Student: The target is an LSM domain-containing protein, with this sequence: MKRSELEKYLGKVVTIKLFDNDVITGELHKTGEERFRNDQNLYIPQKCYFLINPQSCLFKSSHVKKLTEGR

The starting binder is an antibody Fv, numbered sequentially along each chain: VH: DVQLVESGGGLVQPGGSLRLSCTVSGISVSYAAITWVRQAPGKGLEYIGYIRSRGGTNYADSVKGRFTISKDTSKNTVYLQMNSLRAEDTAVYYCARSNNSPYSLGLWGQGTLVTVSS VL: DIQMTQSPSTLSASVGDRVTITCQSSQNVYDNDFLSWYQQKPGKAPKLLIYWVNNLQSGVPSRFSGSGSGTEFTLTISSLQPDDFATYYCAGVYENGTMTFGQGTKLEIK

Predicted complex (target, then binder):
């Protein structure tokens, strides 16, 4: 999935299918934002993404096969 | 703090069965992917398989059809059921979880030894 | 079958040396960069050093670095310390989420 298309959903609840067909759901966020400065795993990586509530592992936009808004 | 603790290892005869447990604390297994990795004595690491957050599984060819990974969310535990055991299955078995990147195994248990011998 | 080959199998070095370890995969790792490096000491579980080729795991010293893409990858230790004598493994992730470890490189004191 292109980065510009994925970033349209920042702050929204999404359901994502990853390259290995794992399915994760949560609120979409981007690494490197100042609000994450106290978690090096979320602050230092660049151009990576993760979900919260619940928190997922990091992924790249190229790892996303499918995205739908909502749960 | 997330922790993983393996248990259930021991001595078993060839052809026998054994179930290993990976007890997880600090996170629900409903939201975690858990990977099993083994290491035969004096040898390197070998991927066994994983269970996804939504319950789907993947297995290495060396164990496909003999090993099954499952989870019990009420006990926050992932299981490795091993059937038709062979001498070459003798190893320390680790469970592990990704910390940052998927499949980048940043959290490991201490391991549990399985010995397959007559 | 996917094969991941490390070289060398054993490496002797002195404190302060620059060390390189390579991994060669029989197929491209996913996205050409889905490769991790692990350190293991006797009797202990492996420890993640690097993920996605060149991202240092939290708490790992900056003397560790990684490079490569596709099928060929390198771990470098810029100035070897006593704590770095261990066995090192790479692991590649491929399409459909399969993972393959290299056979390991034992780093010994010279």
């Amino acid at each position: 999935m292109k980065r510009s298309e994925l970033e349209k959903y920042l702050g929204k609840v999404v359901t994502i299918k990853l390259f290995d067909n794992d399915v994760i759901t949560g609120e979409l966020h981007k690494t490197g934002e100042e609000r994450f400065r106290n978690d090096q795993n979320l602050y230092i990586p660049q151009k990576c993404y993760f979900l919260i509530n619940p928190q997922s592992c990091l992924f790249k936009s190229s790892h996303v096969k499918k995205l739908t808004e909502g749960r | 703090d997330v922790q993983l603790v393996e248990s259930g290892g021991g001595l078993v005869q060839p052809g026998g069965s054994l179930r290993l447990s990976c007890t997880v604390s600090g996170i629900s297994v409903s939201y975690a992917a858990i990977t099993w990795v083994r290491q035969a004595p004096g040898k390197g690491l070998e991927y066994i398989g994983y269970i996804r957050s939504r319950g789907g599984t993947n297995y290495a060819d060396s164990v496909k059809g003999r090993f099954t990974i499952s989870k019990d969310t009420s006990k926050n535990t992932v299981y490795l059921q091993m059937n038709s055991l062979r001498a070459e299955d003798t190893a320390v078995y680790y469970c592990a979880r990704s910390n940052n990147s998927p499949y980048s195994l940043g959290l490991w248990g201490q391991g549990t030894l399985v010995t397959v011998s007559s | 079958d996917i094969q991941m080959t490390q070289s060398p199998s054993t490496l002797s070095a002195s404190v302060g040396d620059r060390v390189t370890i390579t991994c060669q995969s029989s197929q491209n790792v996913y996205d050409n960069d889905f490769l991790s490096w692990y350190q293991q000491k006797p009797g202990k579980a492996p420890k993640l050093l690097i993920y996605w080729v060149n991202n240092l795991q939290s708490g790992v010293p900056s003397r560790f670095s990684g490079s490569g893409s596709g099928t060929e990858f390198t771990l470098t230790i810029s100035s070897l310390q006593p704590d770095d004598f261990a066995t090192y493994y790479c692991a590649g992730v491929y399409e459909n989420g399969t993972m393959t470890f290299g056979q390991g490189t034992k780093l010994e004191i010279k």

How does it sit on the target?

Tutor: The structures and binding changes here are all computed, not measured. Heavy CDR2 lies along the target's Asp20 to Thr25 stretch, while heavy CDR3 reaches target Phe19, Asp20, Asn41, Cys57 and Leu58. Light Tyr30, Phe34 and Val93 gather around target Phe19, light Trp52 covers a patch including target Leu58 and His63, and light Asp33 pairs with target Lys60.

Student: Is the variant with heavy S98F and light Y30S better, worse or the same for binding, compared with the start?

Tutor: Worse, by prediction, so the start remains the working design. Light Tyr30 rests against target Phe19 and His63 and hydrogen-bonds to the Ser62 backbone; serine offers just a hydrogen bond to His63. Light Trp52 also loses some packing, though light Asp31 gains a salt bridge to target Lys60. Heavy Ser98 grazes target Cys57, and phenylalanine finds no lasting partner. Lost aromatic cover is a plausible cause, but the mutations cannot be separated.

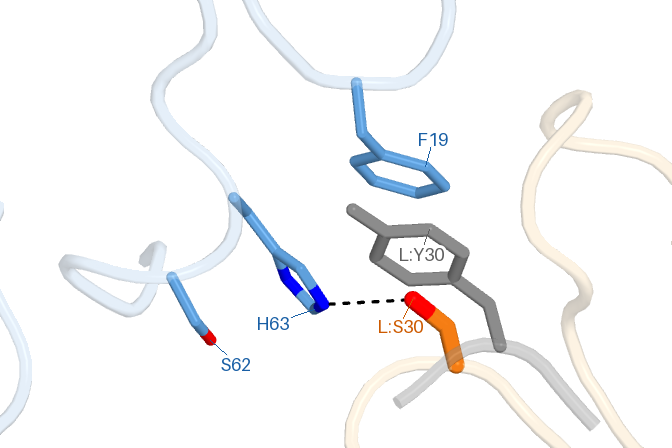
Light Y30S beside target Phe19, Ser62 and His63, with the old side chain gray, the new one orange and target residues blue. Throughout, dashed lines are the polar contacts of just the one model drawn; only those that persist from model to model count as bonds in the text.

Student: How does heavy Y31F look for binding?

Tutor: Unremarkable, with predicted binding about unchanged, and it is not kept. Either ring sits against target Pro54, suggesting that the hydroxyl adds little.

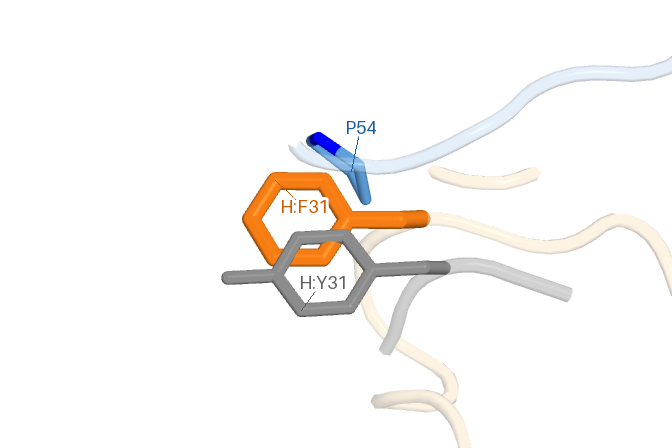
Heavy Y31F beside target Pro54.

Student: How would heavy R54F change the interaction with the target?

Tutor: It is predicted to weaken it, so arginine stays. Both side chains lean on target Val23, but phenylalanine cannot make arginine's hydrogen bond to target Thr25. Light Tyr30 also loses its packing against target His63. This strand may suit a flexible, polar-tipped partner better than a rigid ring.

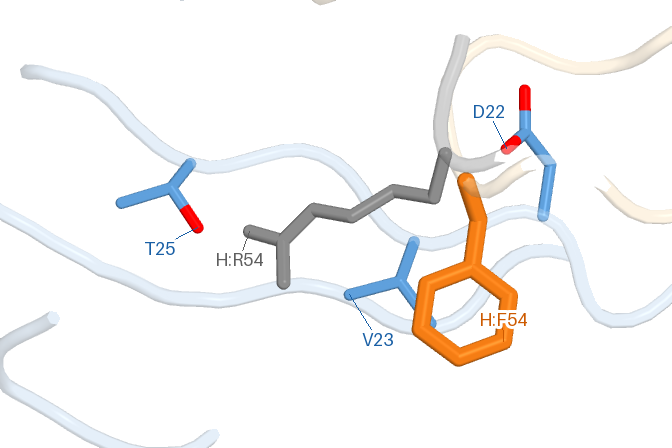
Heavy R54F with target Asp22, Val23 and Thr25.

Student: What is the expected affinity change for the heavy S53R variant?

Tutor: An increase is expected, and this becomes the working design. The CDR2 serine makes a hydrogen bond to target Asp22. Arginine engages that residue through a salt bridge, a backbone hydrogen bond and packing, and also reaches target Ile24. Its positive tip probably complements the acid while its long stem covers nonpolar surface.

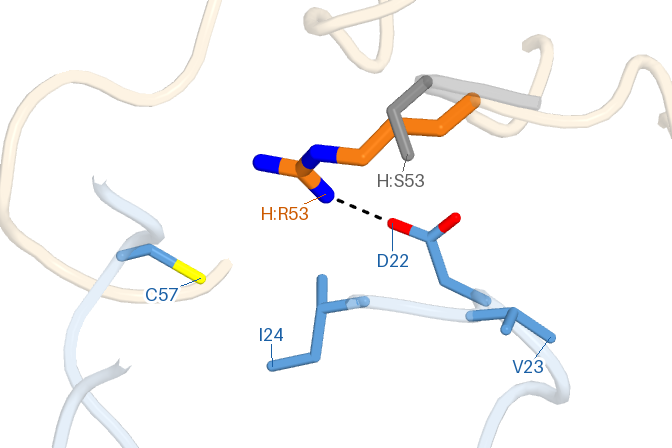
Heavy S53R with target Asp22, Val23, Ile24 and Cys57.

Student: What impact does heavy R52L have on binding strength?

Tutor: Predicted strength decreases, and the mutation is dropped. Heavy Arg52 lies against target Asp22 and hydrogen-bonds to the backbone of target Asp20. Leucine touches both, but its side chain cannot donate that bond, and the one from heavy Tyr50 to target Asp20 goes too. Nonpolar contact seems a poor substitute on this acidic patch.

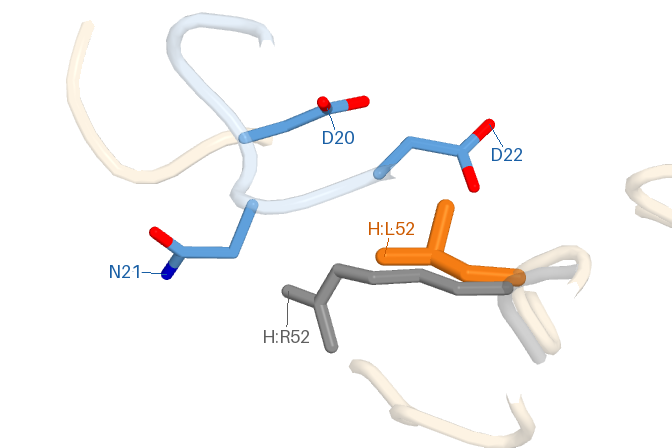
Heavy R52L with target Asp20, Asn21 and Asp22.

Student: Will the target be bound less tightly after heavy N99Y and P102Y?

Tutor: No, more tightly in the model, and both join the working design. In CDR3, heavy Pro102 rests only on target Cys57. Tyrosine there spreads across target Leu18, Ile24, Cys57, Leu58 and Phe59, and forms a main-chain hydrogen bond with Leu58. Unlike proline, it has a backbone NH to offer as well as a broad ring.

Heavy position 99 only brushes target Cys57 before and after. Elsewhere, heavy Arg97 now meets target Gln55, and heavy Tyr103 meets target Leu18. The contacts change most at heavy position 102, but this variant cannot divide the credit.

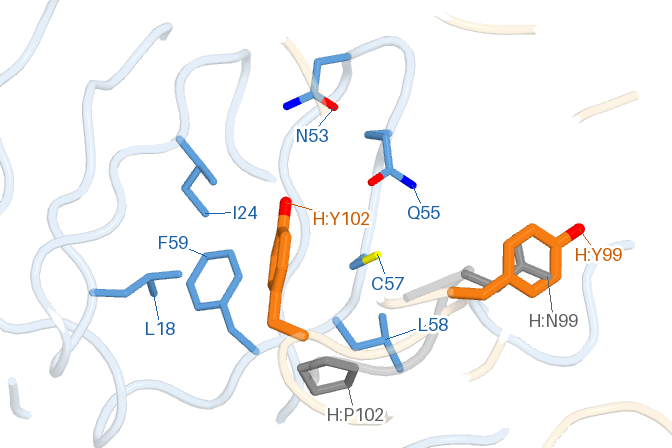
Heavy P102Y and N99Y with target Leu18, Ile24, Asn53, Gln55, Cys57, Leu58 and Phe59.

Student: Is light Y94H better, worse or the same as the working design?

Tutor: About the same in predicted binding, so tyrosine stays. Either residue at this CDR3 position only skims target Phe19. A hydrogen bond appears between heavy Tyr102 and the target's Gln55 backbone, without evident benefit.

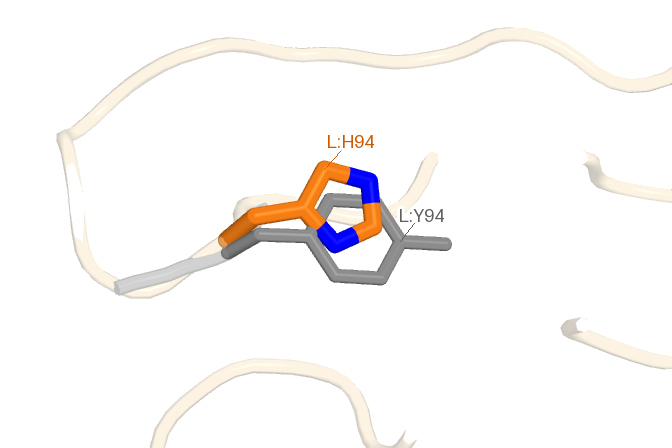
Light Y94H, with no target residue near enough to draw.

Student: How does light D33M look?

Tutor: Poor; modelled binding deteriorates, and it is set aside. Methionine lies against target Lys60 and His63 but gives up the CDR1 aspartate's salt bridge to that lysine. Nearby, light Tyr30 loses its hold on target Ser62 and His63. New hydrogen bonds from light Asp31 and heavy Asn100 apparently do not compensate, which suggests the charge pair is worth more than added packing.

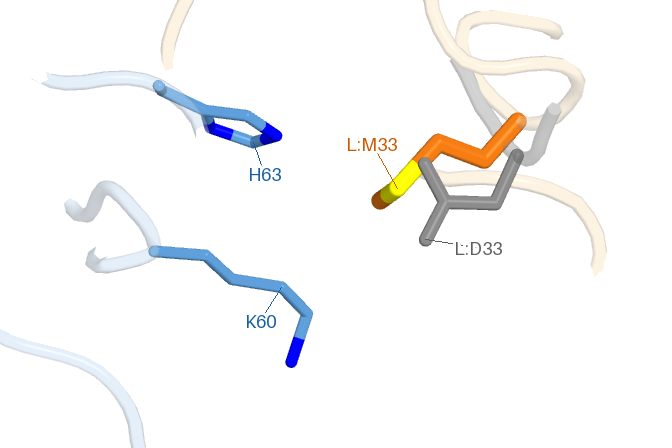
Light D33M with target Lys60 and His63.

Student: How would heavy N100E with S101Y change the interaction?

Tutor: It would weaken it greatly, by prediction, so neither is kept. Heavy Asn100 shares a main-chain hydrogen bond with target Leu58, whereas glutamate hardly reaches target Cys57 or Leu58. Heavy Ser101 is marginal to the interface, and tyrosine there gains contact with target Asn41 and Leu58. However, heavy Tyr102 loses its own backbone bond to target Leu58 and its contact with target Ile24. The loop's backbone pairing seems disrupted, and either mutation could be responsible.

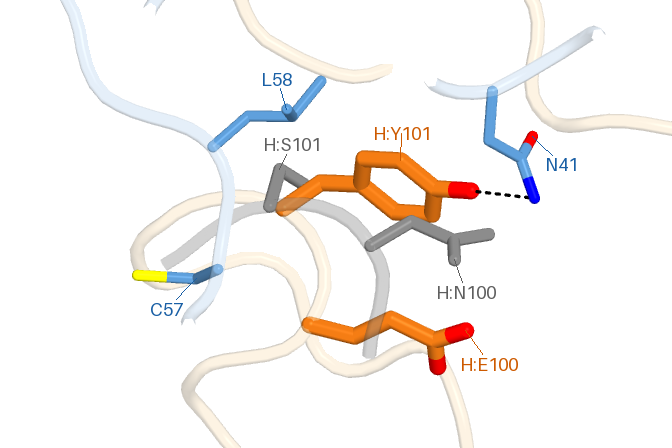
Heavy S101Y and N100E with target Asn41, Cys57 and Leu58.

Student: What affinity change is expected for heavy Y103R?

Tutor: A computed increase, and it enters the working design. Tyrosine touches target Leu18, Phe19 and Asp20 and hydrogen-bonds to that aspartate. Arginine trades all this for a salt bridge to it. Heavy Tyr102 shifts its contacts from target Ile24 and Cys57 to Phe19 and Asp20, and heavy Asn100 settles against target Leu58. The likely gain is that the acid gets a countercharge while the neighbouring ring takes over some vacated surface.

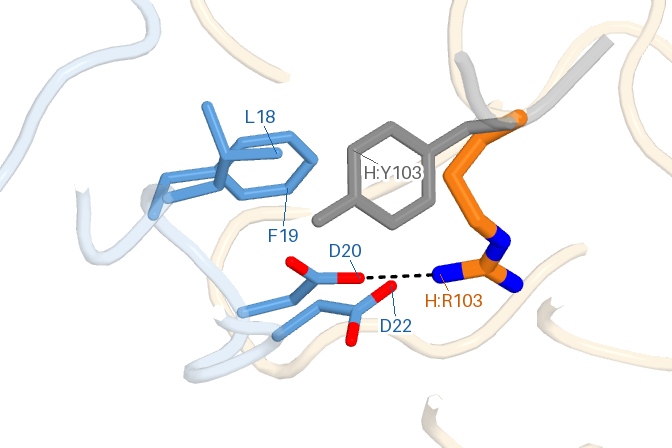
Heavy Y103R with target Leu18, Phe19, Asp20 and Asp22.

Student: What does light Y94I do to binding strength?

Tutor: Predicted strength is essentially unaffected, and the working design stands. Isoleucine, like tyrosine and histidine, scarcely meets target Phe19, so this position looks peripheral.

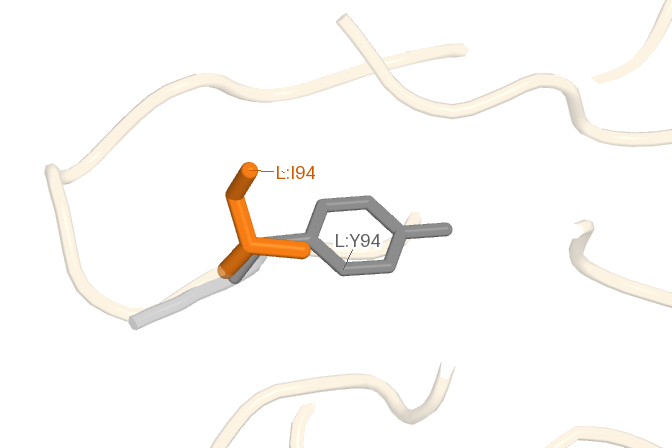
Light Y94I, with no target residue within drawing range.

Student: Will the target be held less tightly after light N55P?

Tutor: No, about equally tightly in the model, and it is not adopted. Neither asparagine nor proline at this CDR2 position keeps in contact with the target, which probably explains the tolerance.

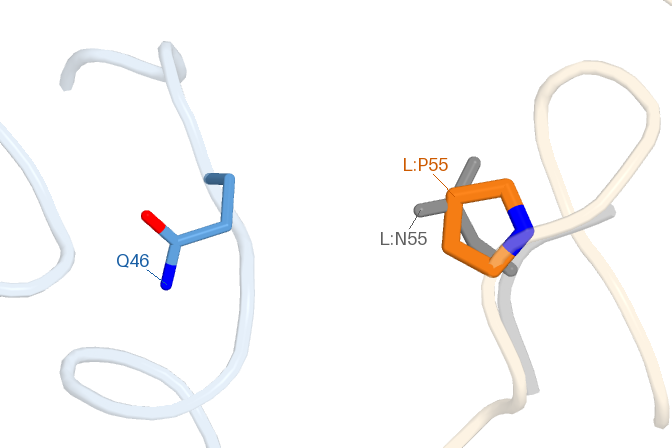
Light N55P with target Gln46.

Student: Is the variant with heavy N100D and light V93T better, worse or the same?

Tutor: Far worse in predicted binding, so both are left out. Heavy Asn100 packs against target Asn41 and Leu58 and hydrogen-bonds to the backbone of each; aspartate retains only the Leu58 packing. Heavy Tyr102 also loses a hydrogen bond to target Asp22. Light position 93 touches target Phe19 either way. Aspartate replaces an amide donor with a charge, while threonine puts a hydroxyl by a nonpolar ring, so both could carry a cost.

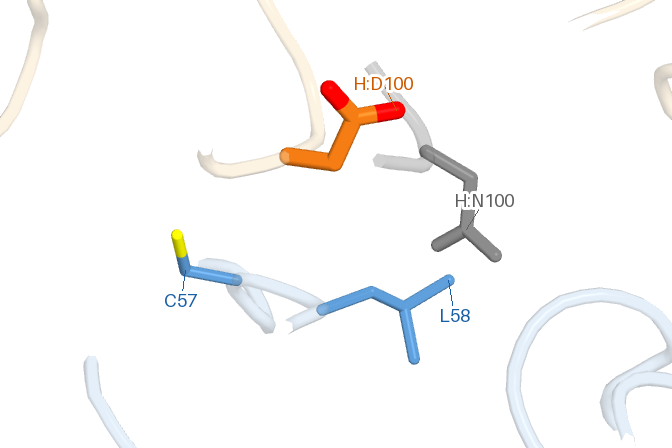
Heavy N100D with target Cys57 and Leu58, the old binder laid onto the new pose.

Student: How does light Y51W look for binding?

Tutor: Very poor; computed binding deteriorates sharply, and tyrosine stays. This framework residue only grazes target Leu58, and tryptophan packs against it more fully. The contacts do not explain the loss, though the larger ring may be hard to accommodate.

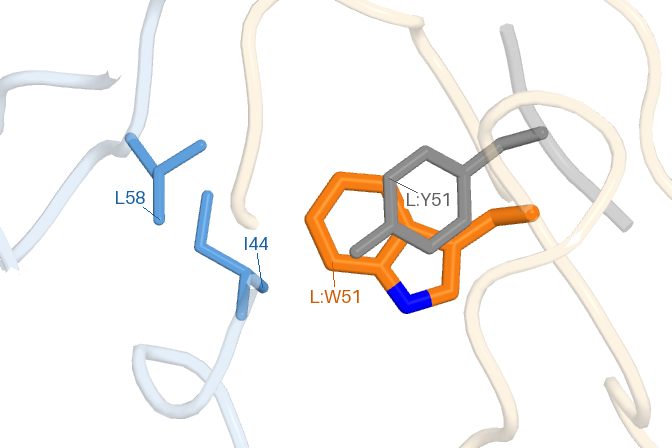
Light Y51W with target Ile44 and Leu58.

Student: How would heavy R54K with Y102S change the interaction?

Tutor: It is predicted to weaken it severely, and neither carries forward. Lysine keeps arginine's contact with target Val23. Heavy Tyr102 covers target Leu18, Phe19, Asp20 and Asp22, hydrogen-bonds to both acids and pairs with the target's Leu58 backbone; serine holds none of these. Heavy Ser101 picks up a backbone bond to target Leu58, but heavy Asn100 loses its own. Removing the ring is the likelier cause, although it is not isolated here.

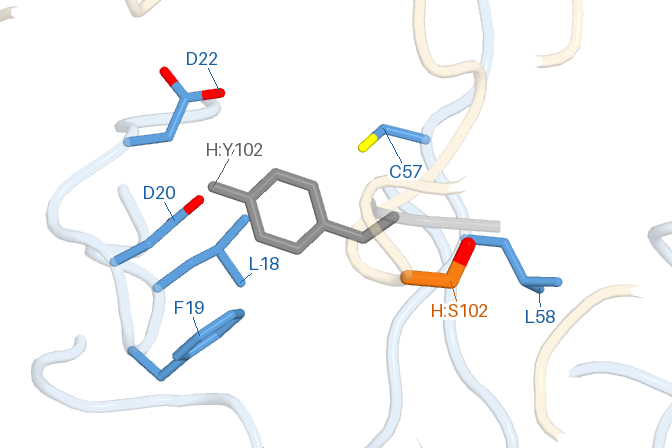
Heavy Y102S with target Leu18, Phe19, Asp20, Asp22, Cys57 and Leu58.

Student: Which design comes out best overall?

Tutor: The one carrying heavy S53R, N99Y, P102Y and Y103R, with the light chain unchanged. It is predicted to bind far better than the start, and its interface is modelled with confidence. In it, heavy Tyr99 also hydrogen-bonds to target Asn41. Its sequence is: VH: DVQLVESGGGLVQPGGSLRLSCTVSGISVSYAAITWVRQAPGKGLEYIGYIRRRGGTNYADSVKGRFTISKDTSKNTVYLQMNSLRAEDTAVYYCARSYNSYRSLGLWGQGTLVTVSS VL: DIQMTQSPSTLSASVGDRVTITCQSSQNVYDNDFLSWYQQKPGKAPKLLIYWVNNLQSGVPSRFSGSGSGTEFTLTISSLQPDDFATYYCAGVYENGTMTFGQGTKLEIK

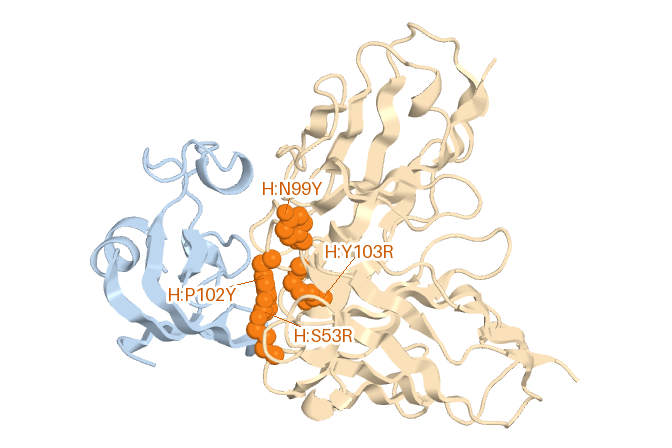
The whole final complex, with the target pale blue, the binder pale orange and side chains that differ from the start as orange spheres.

Student: So what does this target want from a binder?

Tutor: The predictions favor positive charge and hydrogen-bond donors around target Asp20 and Asp22, supplied by arginines at heavy 52, 53 and 103, with heavy Arg54 alongside on target Val23. They favor a heavy CDR3 with Asn100 and Tyr102, both paired with the backbone of target Leu58. On the light chain, they favor keeping aromatic Tyr30, Phe34 and Trp52 over the target's Phe19, Leu58 and His63 surface, and an acid at light 33 opposite target Lys60.

They argue against nonpolar replacements at heavy 52, heavy 54 and light 33, and against tryptophan at light 51. Acids at heavy 100 and serine at heavy 102 or light 30 also look risky, though that evidence comes from paired mutations. The substitutions tried at heavy 31, light 55 and light 94 make little predicted difference.